Q: What is the target, and what are the starting sequences?

A: It is subunit IIA of a PTS sugar transporter from Aerococcaceae, possibly a single domain, paired with a 90-residue minibinder. All structures and binding effects here are computed rather than measured, and may be mistaken.

Target: MLKELLITGNKQFTFNVSSFDELVDQIAKELSDEYVKGSYAKAVRAREQEFPTGLKTQNLNIGIPHTDPEHIVKPFVYFAKNESKIAIRQMGDNEPMESEYFFFLGINDSKSQVGLLSELMELFMNEDFVEKLTKAKDIEEIINAL

Starting binder: MKKESSKEFPDELLDDLADQAIDLIEKLRKKNKKGDKSFDKMVEKAKKEVKKALKIAKKAKKKDEKSLEKFIDVLVEVLMKVVFYLAKNQ

The two are predicted to dock like this:
Amino acid sequence: MLKELLITGNKQFTFNVSSFDELVDQIAKELSDEYVKGSYAKAVRAREQEFPTGLKTQNLNIGIPHTDPEHIVKPFVYFAKNESKIAIRQMGDNEPMESEYFFFLGINDSKSQVGLLSELMELFMNEDFVEKLTKAKDIEEIINAL
Amino acid sequence: MKKESSKEFPDELLDDLADQAIDLIEKLRKKNKKGDKSFDKMVEKAKKEVKKALKIAKKAKKKDEKSLEKFIDVLVEVLMKVVFYLAKNQ
């Protein structure tokens, strides 16, 4: 599932923004109306505020921002690496944290969310995948690590 | 074929989603080292929470998209608790 949904090609891989809101705006621009509706960026920011998606592990801090299906045109996973750490909140306890690594999820069918999140969580606990993720310079290196 | 005939979701879908969540919880338990009794207790509690959420979802008066989203949110929250424990305790 993840491999088929990953956005590839000429889409930007590395970003250099200073805030989560800026990153969301850049990702929405990259996705364009092919993948998301005009309401997407605001919805993702609002949902992250109410239900943070940060996961702080021994191996990696990561975010998995997403929103309700009504804002999604076509399903996707967009991996983004920011050159500097961005402030977010940890899921569950809402504690402050930072991350450079984000998997933006676009699911237009609620039934698929559990399966996709399941696959991602297994990958984040895989030390070999995490090492390759942190060293990757383009999306093809991530695809090859799957 | 037919589309949202009543905008309601069948109990079989709810069963399938709960089964997927339980399967992930068990996979995460297997990734943890044997002998962690605190994690084993948390896993059993998490599975009970999934079953409780499933029971509530099946009894919902209206099984529409919003009720399905609420059920999925509970499943995700339970899953994240298990992942969070693993991340803190290796």

Q: Where is the site?

A: It spans the target's helical stretch from Ser110 to Met125, plus strand and loop residues Leu55 to Gln58 and Gln90 to Asp93. The starting binder has no reliable pose.

Q: What does the binder mutant p.Phe9Asn/p.Ile72Lys do?

A: Predicted affinity falls, so the start remains the running best. Hydrophobic side chains in a loop and helix 3 turn polar, but with neither version placed reliably, contacts cannot explain the result.

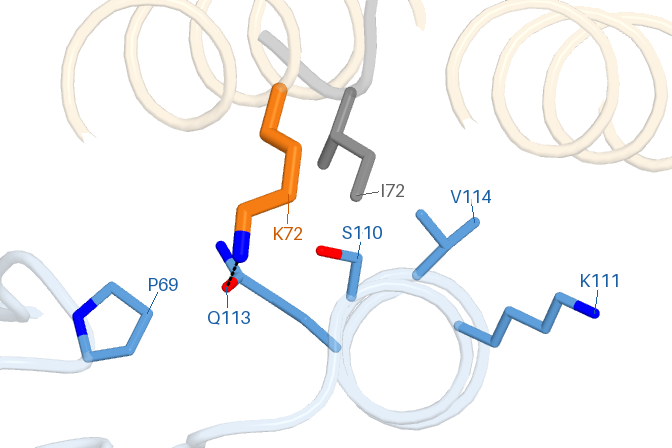
p.Ile72Lys near target Ser110, Gln113 and Val114, with the old side chain gray, the new one orange and target residues blue. Throughout, dashed lines are the polar contacts of just the one model drawn; a bond that most other predictions lack is treated as absent in the text.

Q: What about p.Met80Phe/p.Val83Ala?

A: The predicted effect is about neutral, and the start stays. One helix 3 side chain becomes aromatic and another shrinks, with the pose still uncertain.

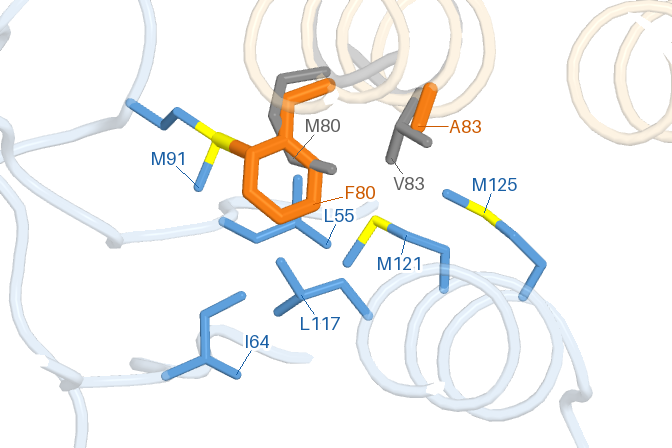
p.Met80Phe/p.Val83Ala with target Leu55, Met91 and Met121.

Q: And p.Lys31Arg/p.Glu77Arg?

A: This is a better predicted binder and becomes the running best. A pose emerges, with Arg31 on helix 1 grazing target Glu122, Met125 and Asn126. Arg77 on helix 3 rests against target Phe51, despite the like charge of target Arg47 nearby. Either swap could be responsible.

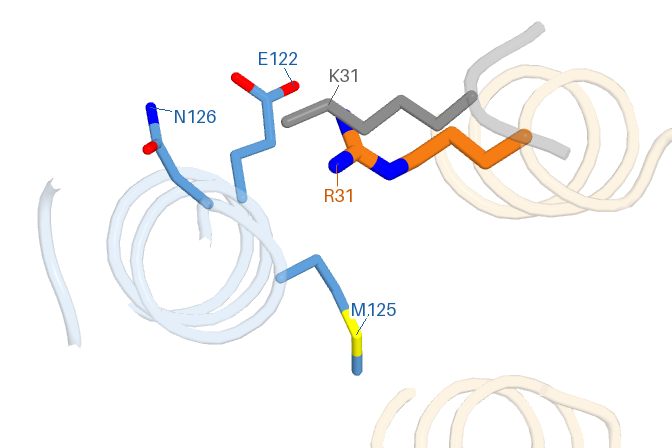
p.Lys31Arg with target Glu122, Met125 and Asn126.

Q: How does p.Ile72Leu/p.Gln90Arg compare with that?

A: The predicted effect is negative, so both are dropped. Ile72 lies against target Ser110, while the binder's loop residue Gln90 hydrogen-bonds through backbone to target Gln58. After the swaps the pose is unreliable again, perhaps because these contacts help position the binder.

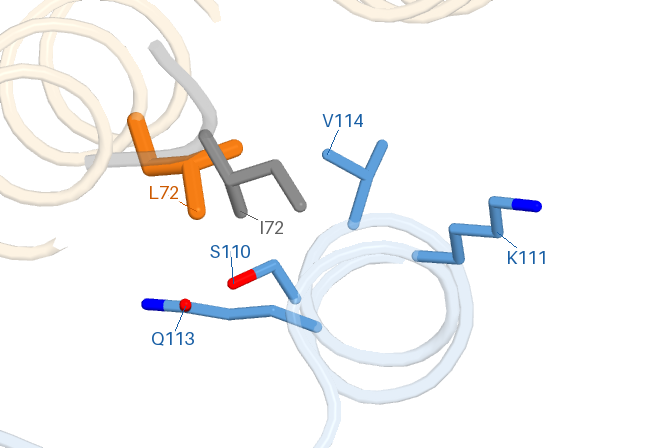
p.Ile72Leu with target Ser110, Gln113 and Val114.

Q: What happens with p.Phe9Tyr/p.Leu86Tyr?

A: Predicted affinity rises sharply, and both carry forward. Leu86 on helix 3 has no lasting contact, whereas Tyr86 reaches target Met125, whose flexible, sulfur-containing side chain suits an aromatic ring. Tyr9 loses Phe9's faint touch on target Lys111. Binder Gln20 gains a hydrogen bond to the target's Gly115 backbone, and binder Met80 shifts from target Thr53 to Leu117, so the benefit may involve a wider reseating.

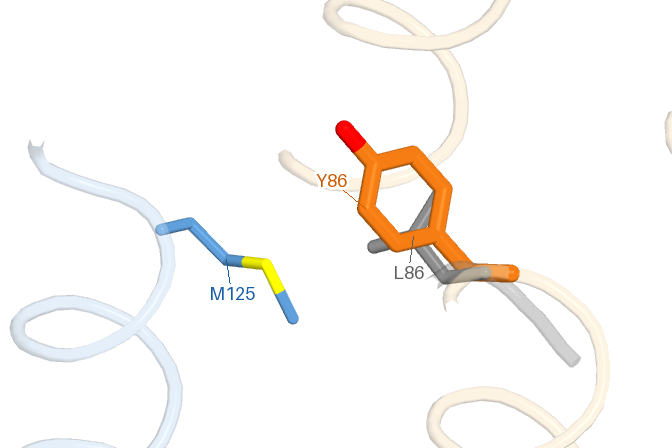
p.Leu86Tyr with target Met125.

Q: What comes of p.Tyr9Ile/p.Arg31Lys?

A: It is a poorer predicted binder and is set aside. Neither residue at position 9 holds the target. Arg31 lies against target Met125 and hydrogen-bonds to its backbone, while Lys31 does neither. That suggests arginine's broad guanidinium group offers something charge alone does not.

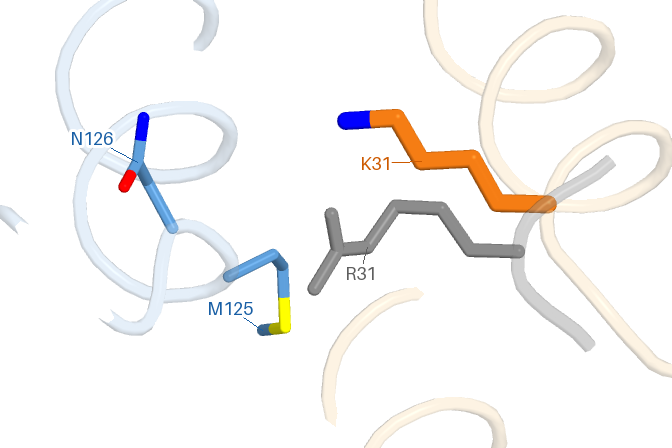
p.Arg31Lys with target Met125 and Asn126.

Q: And p.Glu69Asp/p.Phe84Asn?

A: Predicted affinity falls steeply, leaving the running best unchanged. On helix 3, Asp69 hydrogen-bonds to target Ser110, which Glu69 only brushes. Phe84 covers target Gln90 through Asp93; the smaller Asn84 hydrogen-bonds to the Met91 backbone and Asp93 but packs only against Met91. The new bonds may not repay the lost coverage.

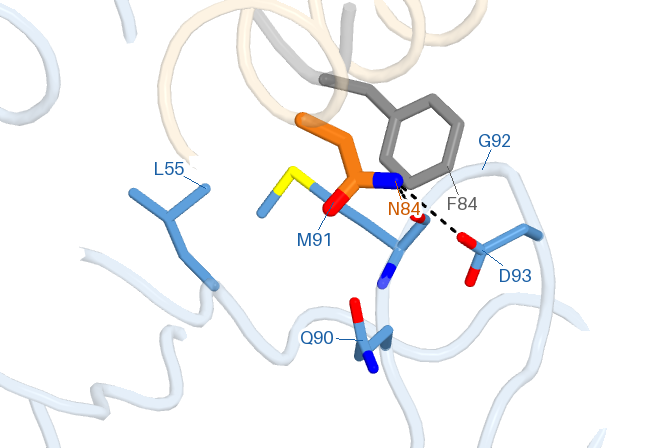
p.Phe84Asn with target Gln90, Met91, Gly92 and Asp93.

Q: How does p.Ala21Tyr/p.Arg31Val fare?

A: The predicted effect is strongly negative, and neither stays. Tyr21 on helix 1 presses on target Val114, which Ala21 scarcely reaches, but binder Gln20, Leu75 and Val76 lose contacts along that target helix, possibly through crowding. The short Val31 also gives up the hydrogen bond to target Met125 and most of the packing.

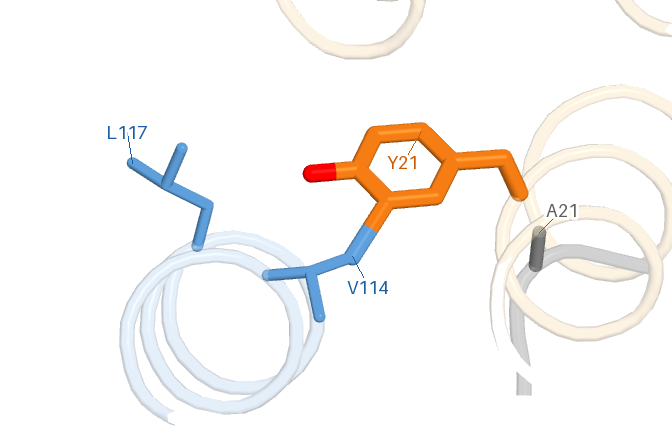
p.Ala21Tyr with target Val114 and Leu117.

Q: What about p.Phe84Arg/p.Ala87Phe?

A: Predicted affinity rises, making this the running best. Arg84 keeps most of Phe84's coverage, adding a hydrogen bond to the target's Met91 backbone and a salt bridge with its Asp93. Also on helix 3, Ala87 meets only target Leu55, while Phe87 spans Leu55, Thr57, Phe124 and Met125. Charge pairing and filling a largely hydrophobic patch could both contribute.

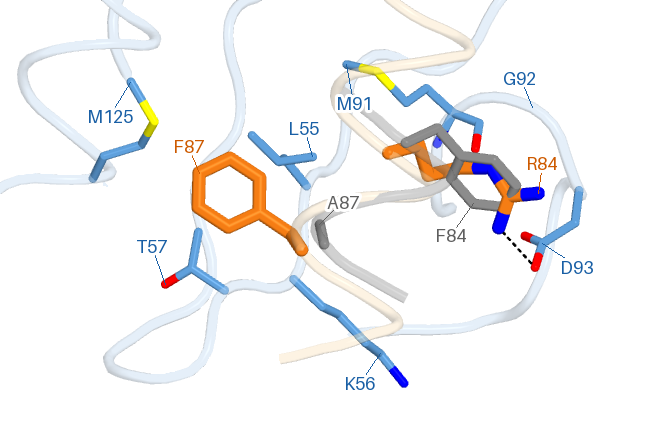
p.Phe84Arg/p.Ala87Phe with target Leu55, Met91, Asp93 and Met125.

Q: What does p.Arg31Trp/p.Met80Val do?

A: It makes a much poorer predicted binder and is discarded. Trp31 still lies against target Met125 but lacks the backbone hydrogen bond. Met80 bridges target Met91 and Met121, whereas Val80 reaches only Met91. Valine's shorter reach and weaker helix preference may share the blame.

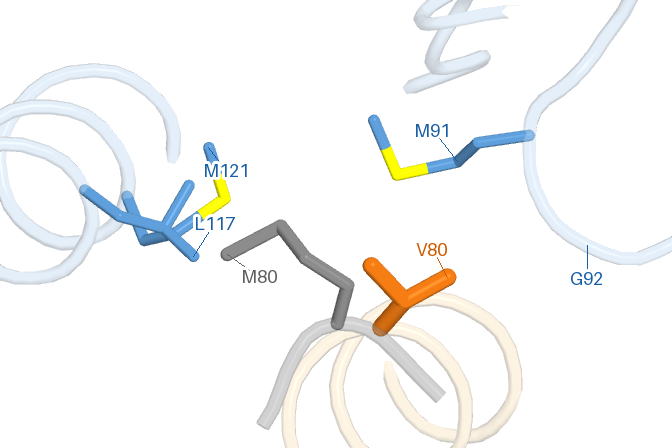
p.Met80Val with target Met91, Leu117 and Met121.

Q: And p.Leu75Thr/p.Leu79Glu?

A: The predicted effect is negative, so both helix 3 leucines stay. Thr75 keeps Leu75's contact with target Val114, and Glu79 hydrogen-bonds to target Ser118, which Leu79 only skims. Lost contacts don't explain this; the cost may lie in shielding polar groups from water beside a hydrophobic surface.

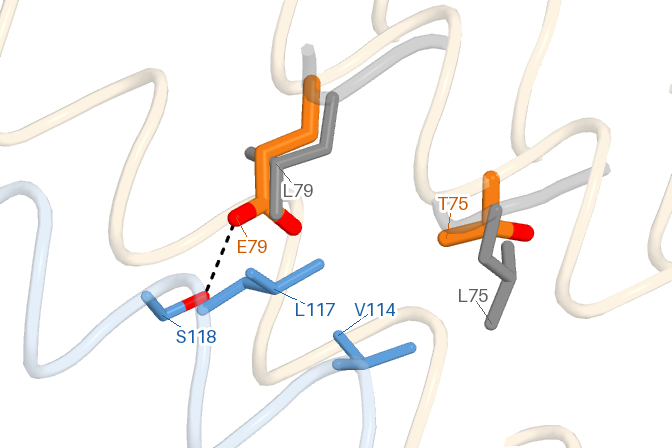
p.Leu75Thr/p.Leu79Glu with target Val114, Leu117 and Ser118.

Q: How about p.Leu28Gln/p.Leu68Met?

A: Predicted affinity falls a long way, and the running best holds. Gln28 on helix 1 meets target Met125 as Leu28 does, but a polar amide probably suits it less, and binder Arg31 loses its hydrogen bond there. On helix 3, Met68 trades Leu68's packing against target Lys111 for a glancing touch on Ser110.

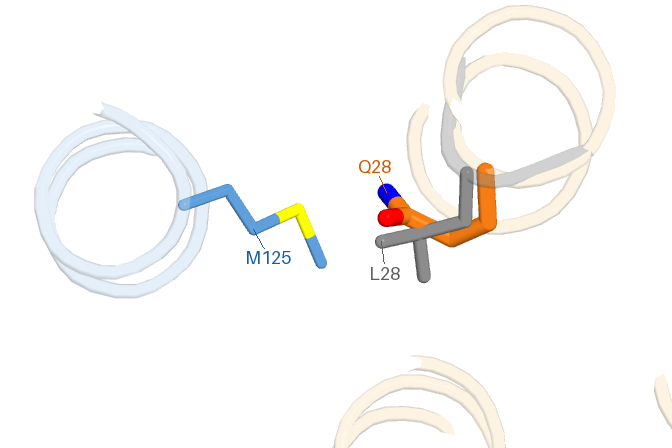
p.Leu28Gln with target Met125.

Q: What follows from p.Glu69Gln/p.Leu79Met?

A: The predicted effect is positive, and this becomes the running best. Met79 settles against target Val114, replacing Leu79's faint contact with Ser118, perhaps because an unbranched hydrophobic chain fits more easily. Gln69 sheds a charge and only brushes target Ser110 and Gln113, while binder Ile72 gains contact with Gln113. Neither swap can be credited alone.

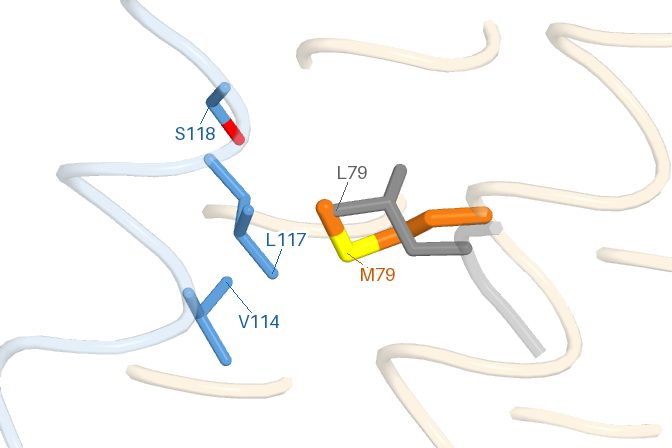
p.Leu79Met with target Val114, Leu117 and Ser118.

Q: And p.Met80Phe/p.Arg84His?

A: Predicted affinity is essentially unchanged, so neither is adopted. Phe80 leaves target Met121 but keeps Met91 and adds Phe51, Thr53, Ile64 and Leu117. His84 covers more of the target's Gln90 to Asp93 stretch, though a hydrogen bond replaces the salt bridge. Gains and losses may cancel.

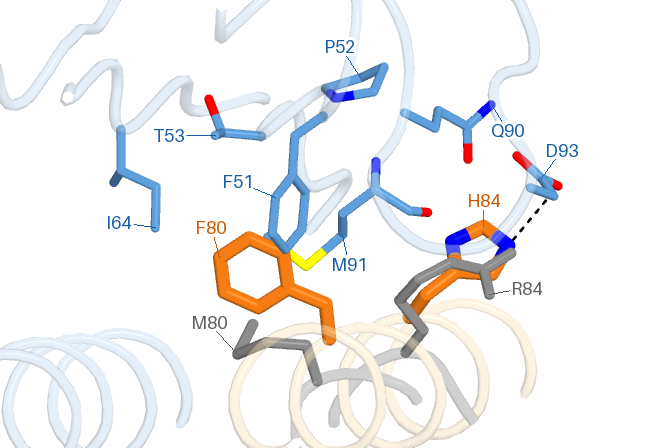
p.Met80Phe/p.Arg84His with target Phe51, Ile64, Met91 and Asp93.

Q: What about p.Phe39Leu/p.Arg84His?

A: This is a poorer predicted binder, and Arg84 stays. Here His84 hydrogen-bonds to target Gln90 and Asp93 but loses Met91, while binder Lys88 takes over the salt bridge. Position 39 on helix 2 has no lasting target contact either way, so any effect of Leu39 probably runs through the binder's fold.

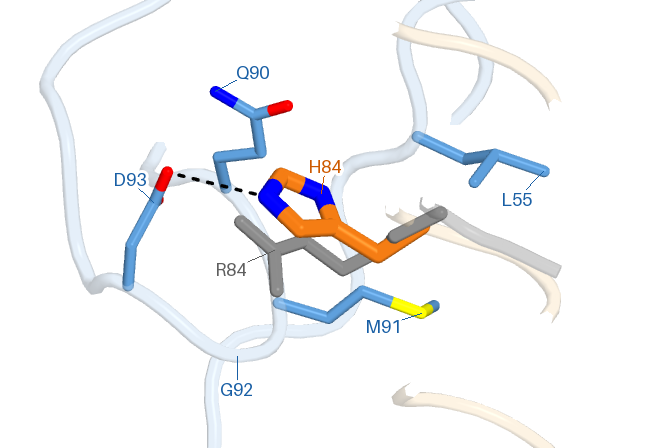
p.Arg84His with target Gln90, Met91 and Asp93.

Q: And p.Asp73Asn/p.Met80Phe?

A: The predicted effect is roughly neutral, and the running best stands. Asn73 on helix 3 hydrogen-bonds to target Arg47, where Asp73 has no steady partner. Phe80 exchanges target Met121 for Thr53, Ile64 and His66, while binder Arg84 loses its backbone hydrogen bond to target Met91. Again, extra contacts bring no net gain.

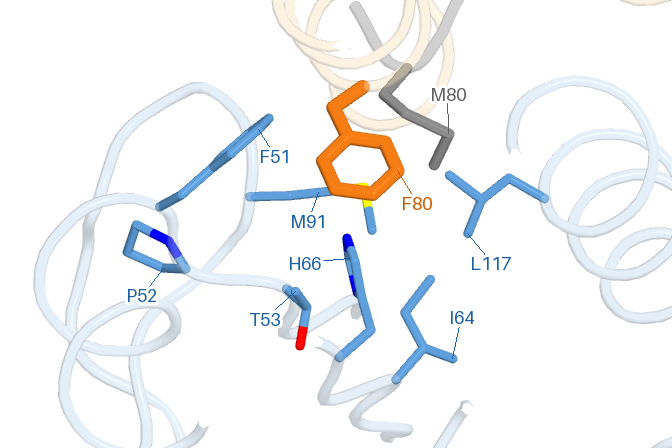
p.Met80Phe with target Thr53, Ile64, His66 and Met91.

Q: Which design is best overall?

A: The one carrying p.Phe9Tyr/p.Lys31Arg/p.Glu69Gln/p.Glu77Arg/p.Leu79Met/p.Phe84Arg/p.Leu86Tyr/p.Ala87Phe. It is a far better predicted binder than the start, with a confidently modelled interface.

Final binder: MKKESSKEYPDELLDDLADQAIDLIEKLRKRNKKGDKSFDKMVEKAKKEVKKALKIAKKAKKKDEKSLQKFIDVLVRVMMKVVRYYFKNQ

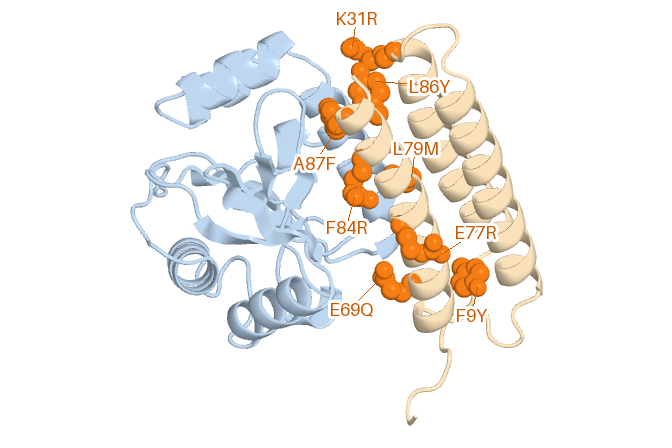
The final complex, target pale blue and binder pale orange, with side chains that differ from the start as orange spheres.

Q: What does this target want from a binder?

A: The predictions favor hydrophobic cover along the target helix, supplied by binder helices 1 and 3. Binder Leu17, Leu75 and Met79 meet target Val114, Val76 meets Leu117, and Leu24, Met80 and Val83 meet Met121. Target Met125 is surrounded by binder Leu28, Arg31, Tyr86 and Phe87, the last also reaching target Leu55 and Phe124.

Polar contacts complete it: binder Arg84 pairs with target Asp93 while covering Met91, Lys27 pairs with target Glu122, and Gln20 and Glu65 hydrogen-bond to the target's Gly115 backbone and Ser110.

Because the swaps come in pairs, individual preferences are inferences. The predictions favor arginine at binder positions 31 and 84, aromatics at 86 and 87, and methionine or phenylalanine at 80. They argue against polar residues at 28, 75 and 79, bulk at 21, and small side chains at 80 or 84, even when the swap adds a hydrogen bond.